# Antibody loop replacements against a Vibrio OmpA family protein

The target is an OmpA family protein from Vibrio, possibly just one domain of it.

Target sequence: MKKYLLSMMFIAMPAIGALEKSGTTQVDSVLSYSVFGSGDLTFNIKDRLGKCEGGFWFNKNDPGYEANISTLLSAFHANAKVNVQGHSEQRWAGSHSNYCHLYLIRLVK

The site consists of loops, mainly Tyr33 to Asp40, Asn59, Asn61 and Glu89 to Ser97. The binder is an antibody Fv.

Starting design: VH: QVQLQQSGDDLVKPGASVKLSCKASGYTFTDSFMDWIKQRPGQGLEWIGRIDPYNGITYYNEIFKGKATLTVDISSSTAYIQLSSLSSEDSAVYFCARTPKGPDLEIYWGQGTSVTVSS VL: DIQMTQSPASLSASVGETVTITCRTSGDINKVLAWYQQKQGKSPQLLVYNADKLADGVPSRFSGSGSVTQYTLKISSLQPEDFGNYYCQHLFFVPFTFGGGTKVEIK

Structure prediction before any mutation:
């Protein structure tokens, strides 16, 4: 019987951030950088999430960049109710406050 | 153990460019930011900018935009800073620093590289 | 940009004394602040992060405190190896500016 050496190789993968979900809240502030990073944009919500206490970030490398800007600005101007989700371990390079990488922003009534 | 080994000191002429290196070991290179900091005698520490080695995206202090260019080579776990159009104000020690992306900000600095710009 | 005002610029102390160094910020940085020690001719070494969390391997005689715009590094029972320069840095919003430094000298 041949004895096979089982080599368990754990490939070190980048940490996949937990998906943090808000309850129903409102956009509190929006910050848009013209040239810093890749058109980086951040926003915060009035009922902050503990793991996203700084807010949420996204930039031009995200396929939803322009659609999320439109949704975000509509929500901000209308003071609309939103639900927001973001990945807590995909940190924003512009701050070491806890910013989550925007997964989605949903307008609700 | 995190180690950042920076390239040797340089003596350069005004108007030239220099490229400094920072070789990282002891951690997954793409899991942390790499920052660059300038220290002139008597002027303290200035944050130059950072690069995310995962995607190559750079973030610059506005005062160093056009002066500094940050790059990485993932295959060698090495970060670089290129300083252009050197003048006497660029004479300083340049540090690389590994800044974690996670909540525990265990920041680790390289030994520094001294750049002297002489006429 | 958030300005960092560090005081004092220098101080003299004897071994065994307790010293404090203060860093004031021009805006709320939500405790996103680091303290570093730099000995002559060496690179800075992290002492404290997030205002009050001691970095790995740092002696417990170092402690940080503060919130909003005022932060303090305390060195209890100063040792010979503690003489050197100290810097604060905020990492709240880019650019990540440093305080002007404090030189701690032997009295």
């Amino acid at each position: 019987m041949k004895k096979y050496l089982l080599s368990m190789m754990f490939i070190a993968m980048p940490a996949i951030g937990a998906l943090e979900k808000s309850g129903t809240t409102q956009v509190d502030s929006v910050l848009s950088y013209s040239v810093f990073g890749s058109g980086d944009l951040t926003f915060n919500i009035k009922d902050r999430l503990g793991k996203c206490e700084g807010g949420f970030w996204f930039n031009k490398n995200d396929p939803g960049y322009e659609a999320n800007i439109s949704t975000l600005l509509s929500a901000f101007h209308a003071n609309a109710k939103v639900n927001v989700q973001g990945h807590s371990e995909q940190r924003w390079a512009g701050s070491h406050s806890n910013y989550c990488h925007l997964y989605l922003i949903r307008l609700v009534k | 153990q995190v180690q950042l080994q920076q390239s040797g000191d340089d003596l350069v002429k005004p108007g030239a460019s220099v490229k400094l290196s920072c070789k990282a070991s002891g951690y997954t290179f793409t899991d942390s930011f790499m920052d660059w900091i300038k220290q002139r005698p008597g002027q303290g520490l200035e944050w130059i900018g950072r690069i995310d080695p995962y995607n190559g995206i750079t973030y610059y202090n506005e005062i160093f935009k056009g002066k500094a260019t940050l790059t990485v080579d993932i295959s060698s776990s090495t970060a670089y800073i290129q300083l252009s159009s050197l003048s006497s104000e660029d004479s300083a020690v340049y540090f690389c620093a590994r800044t974690p992306k996670g909540p525990d900000l265990e920041i680790y600095w390289g030994q520094g590289t001294s750049v002297t710009v002489s006429s | 940009d958030i300005q960092m005002t560090q005081s004092p610029a220098s101080l003299s102390a004897s071994v065994g004394e307790t010293v404090t160094i203060t860093c004031r910020t021009s805006g709320d940085i939500n405790k996103v602040l680091a303290w570093y020690q730099q000995k002559q001719g060496k690179s800075p070494q992290l002492l404290v992060y997030n205002a009050d969390k001691l970095a790995d391997g740092v002696p417990s005689r170092f402690s940080g405190s503060g919130s909003v715009t005022q932060y303090t590094l305390k060195i209890s029972s100063l040792q010979p190896e503690d003489f050197g320069n100290y810097y604060c840095q905020h990492l709240f919003f880019v650019p990540f500016t440093f305080g002007g430094g404090t030189k701690v000298e032997i009295k």

H: and L: mark the binder's heavy and light chains, each numbered sequentially; unprefixed residues belong to the target. Each design is compared with the reference, the best design so far. All structures and outcomes are computed, not measured.

## H:Leu105 to Tyr, L:Val94 to Ser

Does this design show enhanced predicted affinity?

Result: No, comparable, so the reference stays. H:Tyr105 rests on Arg91, whereas leucine rests on His96. L:Ser94 keeps valine's Phe36 contact and backbone hydrogen bond with Gly94, but no longer packs against Gly94. Gains and losses may cancel.

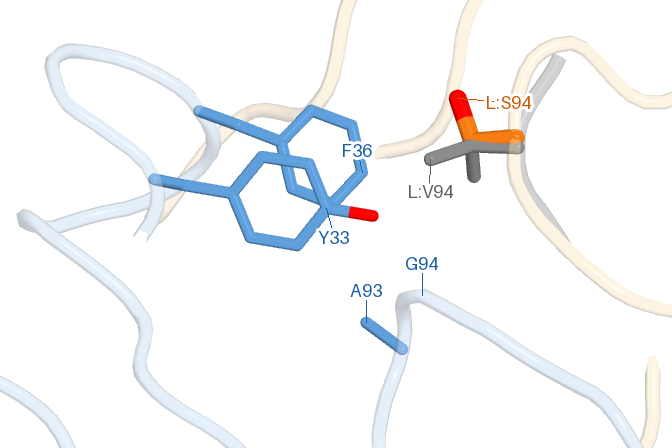
L:Val94 to Ser near Phe36 and Gly94, with the old side chain gray, the new one orange and target residues blue. Here and below, any dashes link polar atoms that lie close in one sampled model; the description keeps to bonds found in a majority of the models.

## L:Leu91 to Thr

Is the binder predicted to attach better after this replacement?

Result: Yes, it attaches better and becomes the reference. Both residues pack against His96 and bond with it backbone to backbone. Threonine's hydroxyl adds a hydrogen bond to the histidine, a plausible source of the gain.

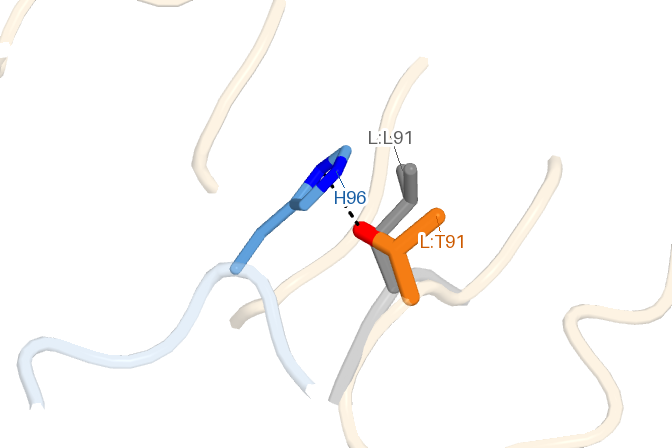
L:Leu91 to Thr beside His96.

## L:Phe93 to Tyr, L:Phe96 to Val

What binding outcome is expected from this pair?

Result: Likely greatly impaired, with no reliable pose. In the reference, L:Phe93 only grazes Gly94, while L:Phe96 lies against Gly94 and Ser95. Valine may be too short to replace that ring, but neither change is tested alone.

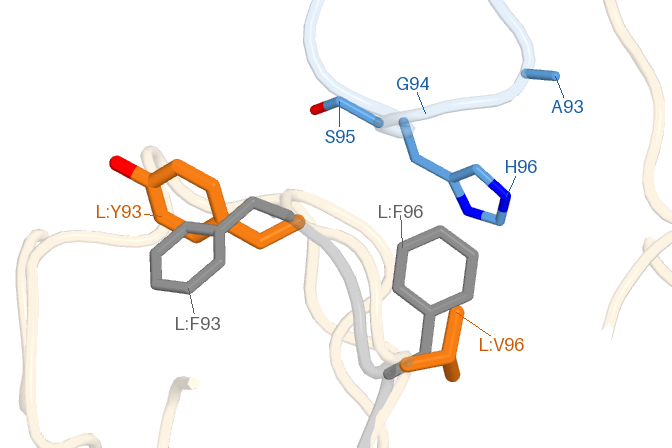
L:Phe93 to Tyr and L:Phe96 to Val, laid onto the earlier pose near Gly94 and Ser95.

## H:Phe33 to Trp, L:Thr91 to Leu

Do these replacements compromise predicted binding?

Result: Yes, they do. Tryptophan keeps phenylalanine's contacts with Arg91, Trp92 and Ala93 and also reaches His96. However, L:Leu91 gives up the hydroxyl bond to His96, and H:Pro103 and H:Leu105 lose contact with Arg91. Either replacement could be responsible.

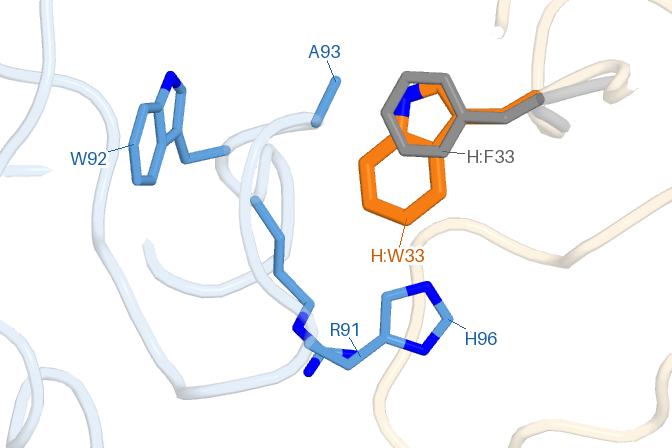
H:Phe33 to Trp among Arg91, Trp92, Ala93 and His96.

## H:Asn55 to Glu, H:Tyr59 to Leu, H:Lys101 to Ile, L:Phe92 to Gly

Up, down or flat: where does modelled binding go?

Result: Far down, and the binder cannot be placed with confidence. In the reference, H:Asn55 brushes Asn61, and H:Lys101 bonds with Arg91 through their backbones. H:Tyr59 covers Phe36, Gly37 and Ala93, while L:Phe92 lies on Ser97. Removing both rings may be costly, though the effects cannot be separated.

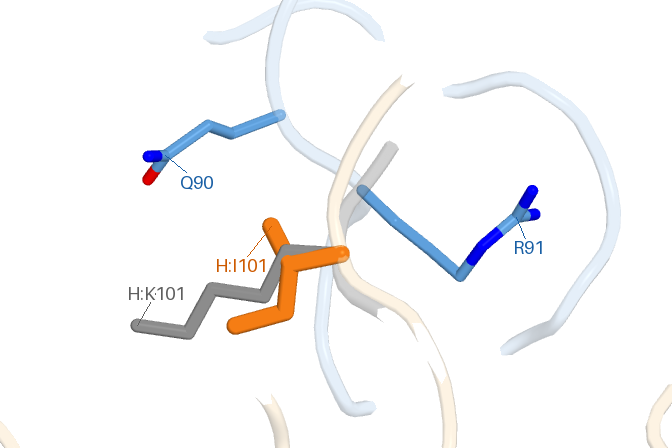
H:Lys101 to Ile, laid onto the earlier pose near Gln90 and Arg91.

## H:Phe33 to Leu, H:Tyr59 to His

How does this pair rate for predicted binding?

Result: Harmful, most likely. H:Leu33 retains Ala93 but loses Arg91 and Trp92. H:His59 retains Phe36 but loses Gly37 and Ala93. The pose shifts, suggesting that the smaller side chains together support these loops less well.

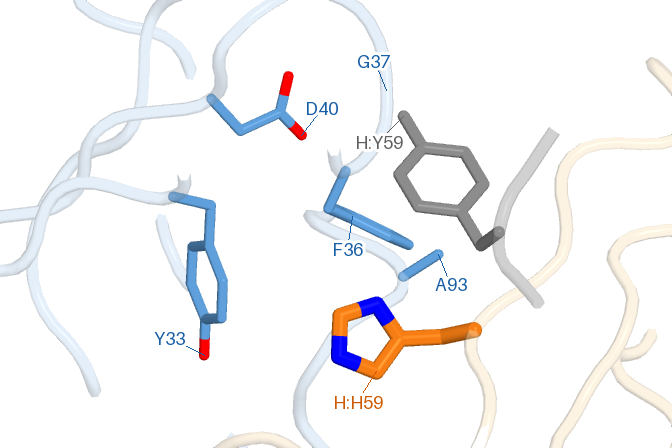
H:Tyr59 to His near Phe36, Gly37 and Ala93.

## H:Tyr59 to Gln

Does glutamine here enhance predicted affinity?

Result: No, it is greatly diminished, and no dependable pose emerges. This design isolates H:Tyr59. Its broad ring seems to provide a surface for Phe36, Gly37 and Ala93 that a flexible, polar side chain cannot.

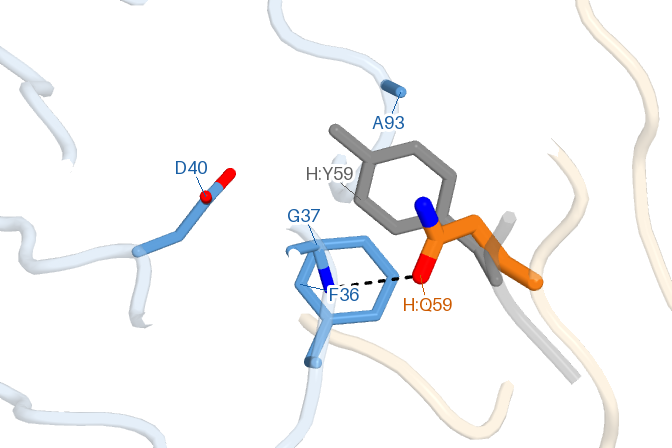
H:Tyr59 to Gln near Phe36, Gly37, Asp40 and Ala93.

## H:Leu105 to Phe

Is the binder expected to attach better with phenylalanine here?

Result: No, it attaches less well. Leucine touches Arg91 and His96, but phenylalanine touches only His96. H:Phe33 also loses Arg91 and Trp92. Bulk alone is a doubtful explanation, since the earlier design with tyrosine here, which reaches Arg91, holds level.

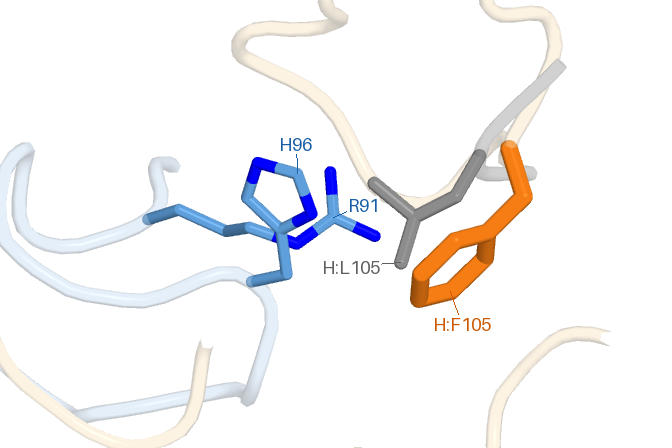
H:Leu105 to Phe near Arg91 and His96, with the old binder laid onto the new pose.

## H:Gly102 to Ser, L:Phe93 to Ile

What is the expected effect on binding?

Result: Likely improved, and this design becomes the reference. H:Ser102 keeps glycine's backbone bond to Arg91. L:Ile93 grazes Gly94, as phenylalanine does, and also Tyr33. Elsewhere, H:Thr58 gains a backbone hydrogen bond with Gly37. That may help, but the local contacts explain little.

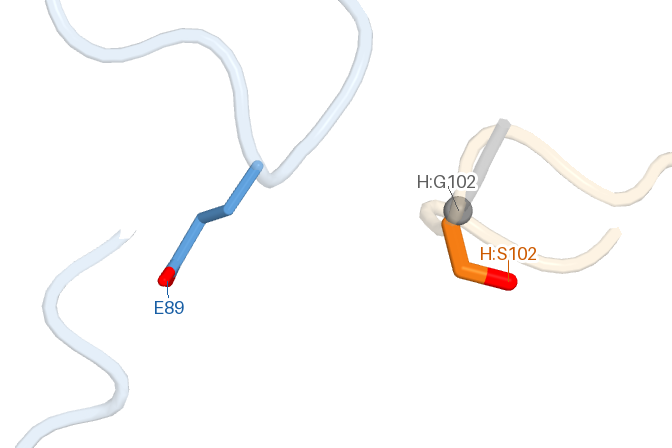
H:Gly102 to Ser near Glu89.

## H:Pro103 to Ser

Does this replacement compromise modelled binding?

Result: No, it matches the reference, which stays. Both residues bond to Arg91 through the backbone, so the proline ring appears dispensable.

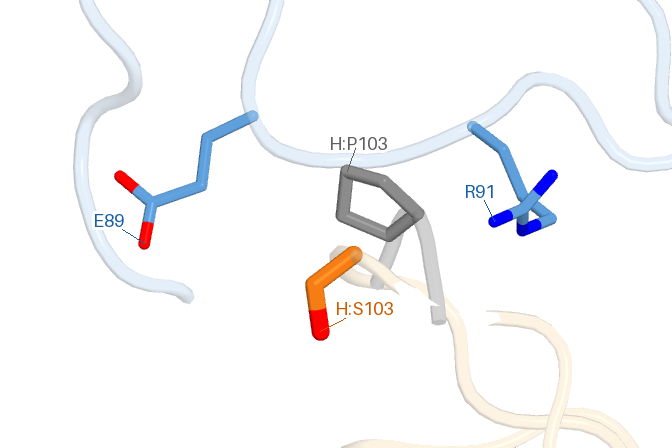
H:Pro103 to Ser near Glu89 and Arg91.

## H:Gly56 to Arg, H:Ile57 to Asp, L:Asn30 to Arg, L:Thr91 to Leu

Does predicted binding go up, go down or stay flat?

Result: Far up, making this the reference. H:Ile57 merely packs against Gly37 and Ser38. Aspartate keeps the Gly37 contact and hydrogen-bonds to Ser38, Asn59 and Asn61, despite the like charge of nearby Asp40.

Position H:56 makes no steady contact before or after, and L:Arg30 only skims Glu53. L:Leu91 again gives up the hydroxyl bond to His96. The aspartate's polar network is the likeliest explanation, although no design isolates it.

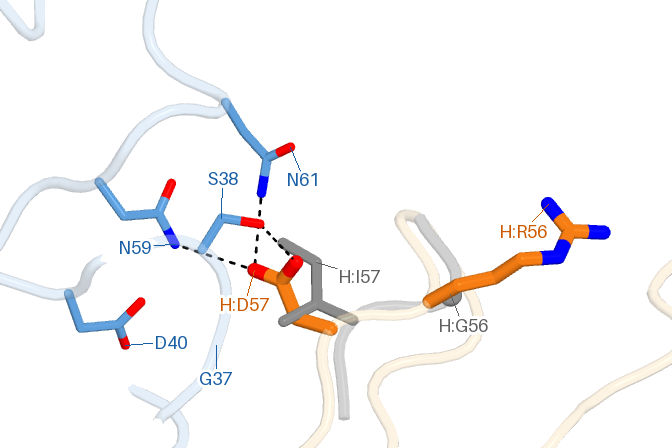
H:Ile57 to Asp and H:Gly56 to Arg near Gly37, Ser38, Asp40, Asn59 and Asn61.

## L:Arg30 to Phe, L:Phe92 to Tyr

How do these replacements rate for expected binding?

Result: Probably harmful. L:Tyr92 preserves the backbone bond to Ser95 and the packing on Ser97. L:Phe30 loses arginine's faint contact with Glu53. Lost charge attraction could matter, but such small contact changes leave the cause unclear.

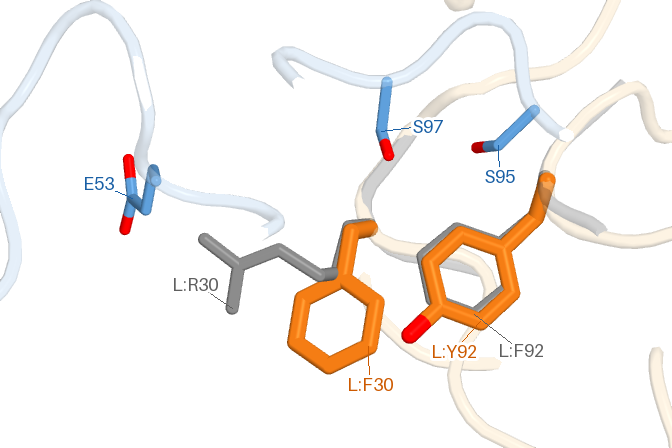
L:Phe92 to Tyr and L:Arg30 to Phe near Glu53, Ser95 and Ser97.

## H:Phe33 to Tyr

Does the added hydroxyl enhance computed affinity?

Result: No, it is greatly diminished. Tyrosine keeps Ala93 but loses Arg91, and H:Asp57 loses its hold on Gly37 and Ser38. Together with the tryptophan and leucine designs, this suggests a position closely fitted to phenylalanine's size and shape.

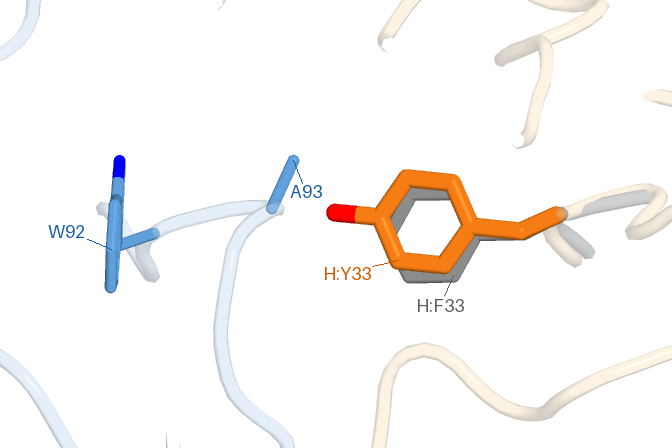
H:Phe33 to Tyr near Trp92 and Ala93, with the old binder laid onto the new pose.

## H:Pro103 to Tyr, L:Val32 to Ser

Is the binder predicted to attach better with this pair?

Result: No, about as before, so the reference stays. Proline now only brushes Glu89 and Arg91, whereas tyrosine packs along Glu89, Gln90 and Arg91 and bonds to the Ser97 backbone. L:Ser32 trades valine's packing on His96 and Ser97 for a hydrogen bond to Ser97. The changes may offset each other.

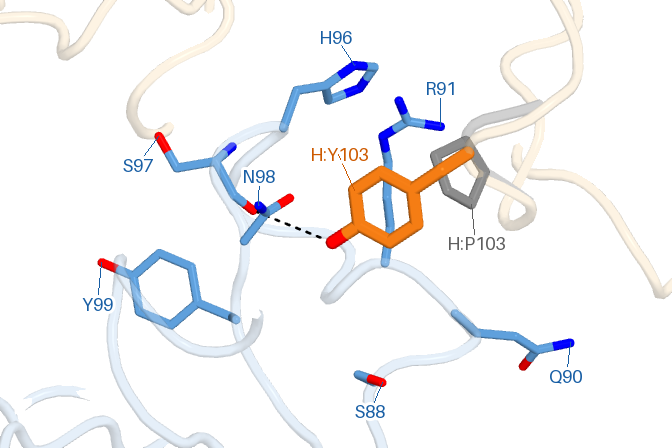
H:Pro103 to Tyr near Gln90, Arg91, His96 and Ser97.

## H:Ser102 to Leu

What binding outcome is expected with leucine here?

Result: Likely comparable, and the reference stays. The backbone bond to Arg91 persists. Leucine adds packing on Glu89, perhaps of little value against a charged residue.

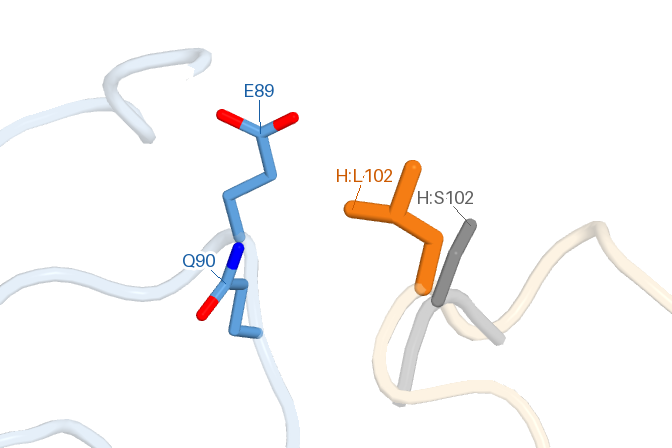
H:Ser102 to Leu near Glu89 and Gln90.

## What this target wants from a binder

The best design carries H:Gly56 to Arg, H:Ile57 to Asp, H:Gly102 to Ser, L:Asn30 to Arg and L:Phe93 to Ile, with L:91 back at leucine. It is predicted to bind far better than the start.

Final design: VH: QVQLQQSGDDLVKPGASVKLSCKASGYTFTDSFMDWIKQRPGQGLEWIGRIDPYNRDTYYNEIFKGKATLTVDISSSTAYIQLSSLSSEDSAVYFCARTPKSPDLEIYWGQGTSVTVSS VL: DIQMTQSPASLSASVGETVTITCRTSGDIRKVLAWYQQKQGKSPQLLVYNADKLADGVPSRFSGSGSVTQYTLKISSLQPEDFGNYYCQHLFIVPFTFGGGTKVEIK

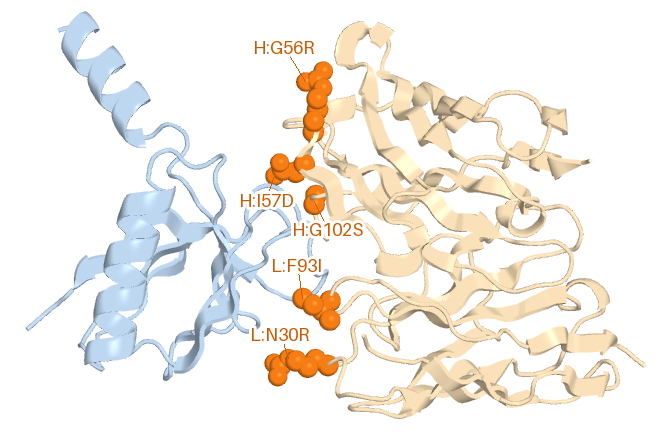
The final complex, with the target pale blue, the binder pale orange and side chains that differ from the start as orange spheres.

The predictions favor aromatic packing beside a polar patch. They support phenylalanine at H:33 against Arg91 and Ala93, tyrosine at H:59 over Phe36 and Gly37, and probably aspartate at H:57 facing Ser38, Asn59 and Asn61. H:Arg50, never varied, bonds to Ala93 and His96.

Backbone hydrogen bonds carry much of the rest: H:100 to H:102 hold Arg91, while L:91, L:92 and L:94 hold the stretch from Gly94 to His96. Side chains at H:102 and H:103 seem fairly free to vary. Threonine at L:91 helps on its own, but is untested in the final design.

The predictions argue against tyrosine at H:33, glutamine at H:59 and phenylalanine at H:105. Less certainly, they discourage removing the rings of L:Phe92 and L:Phe96. Extra bulk or extra contacts alone do not reliably improve predicted binding.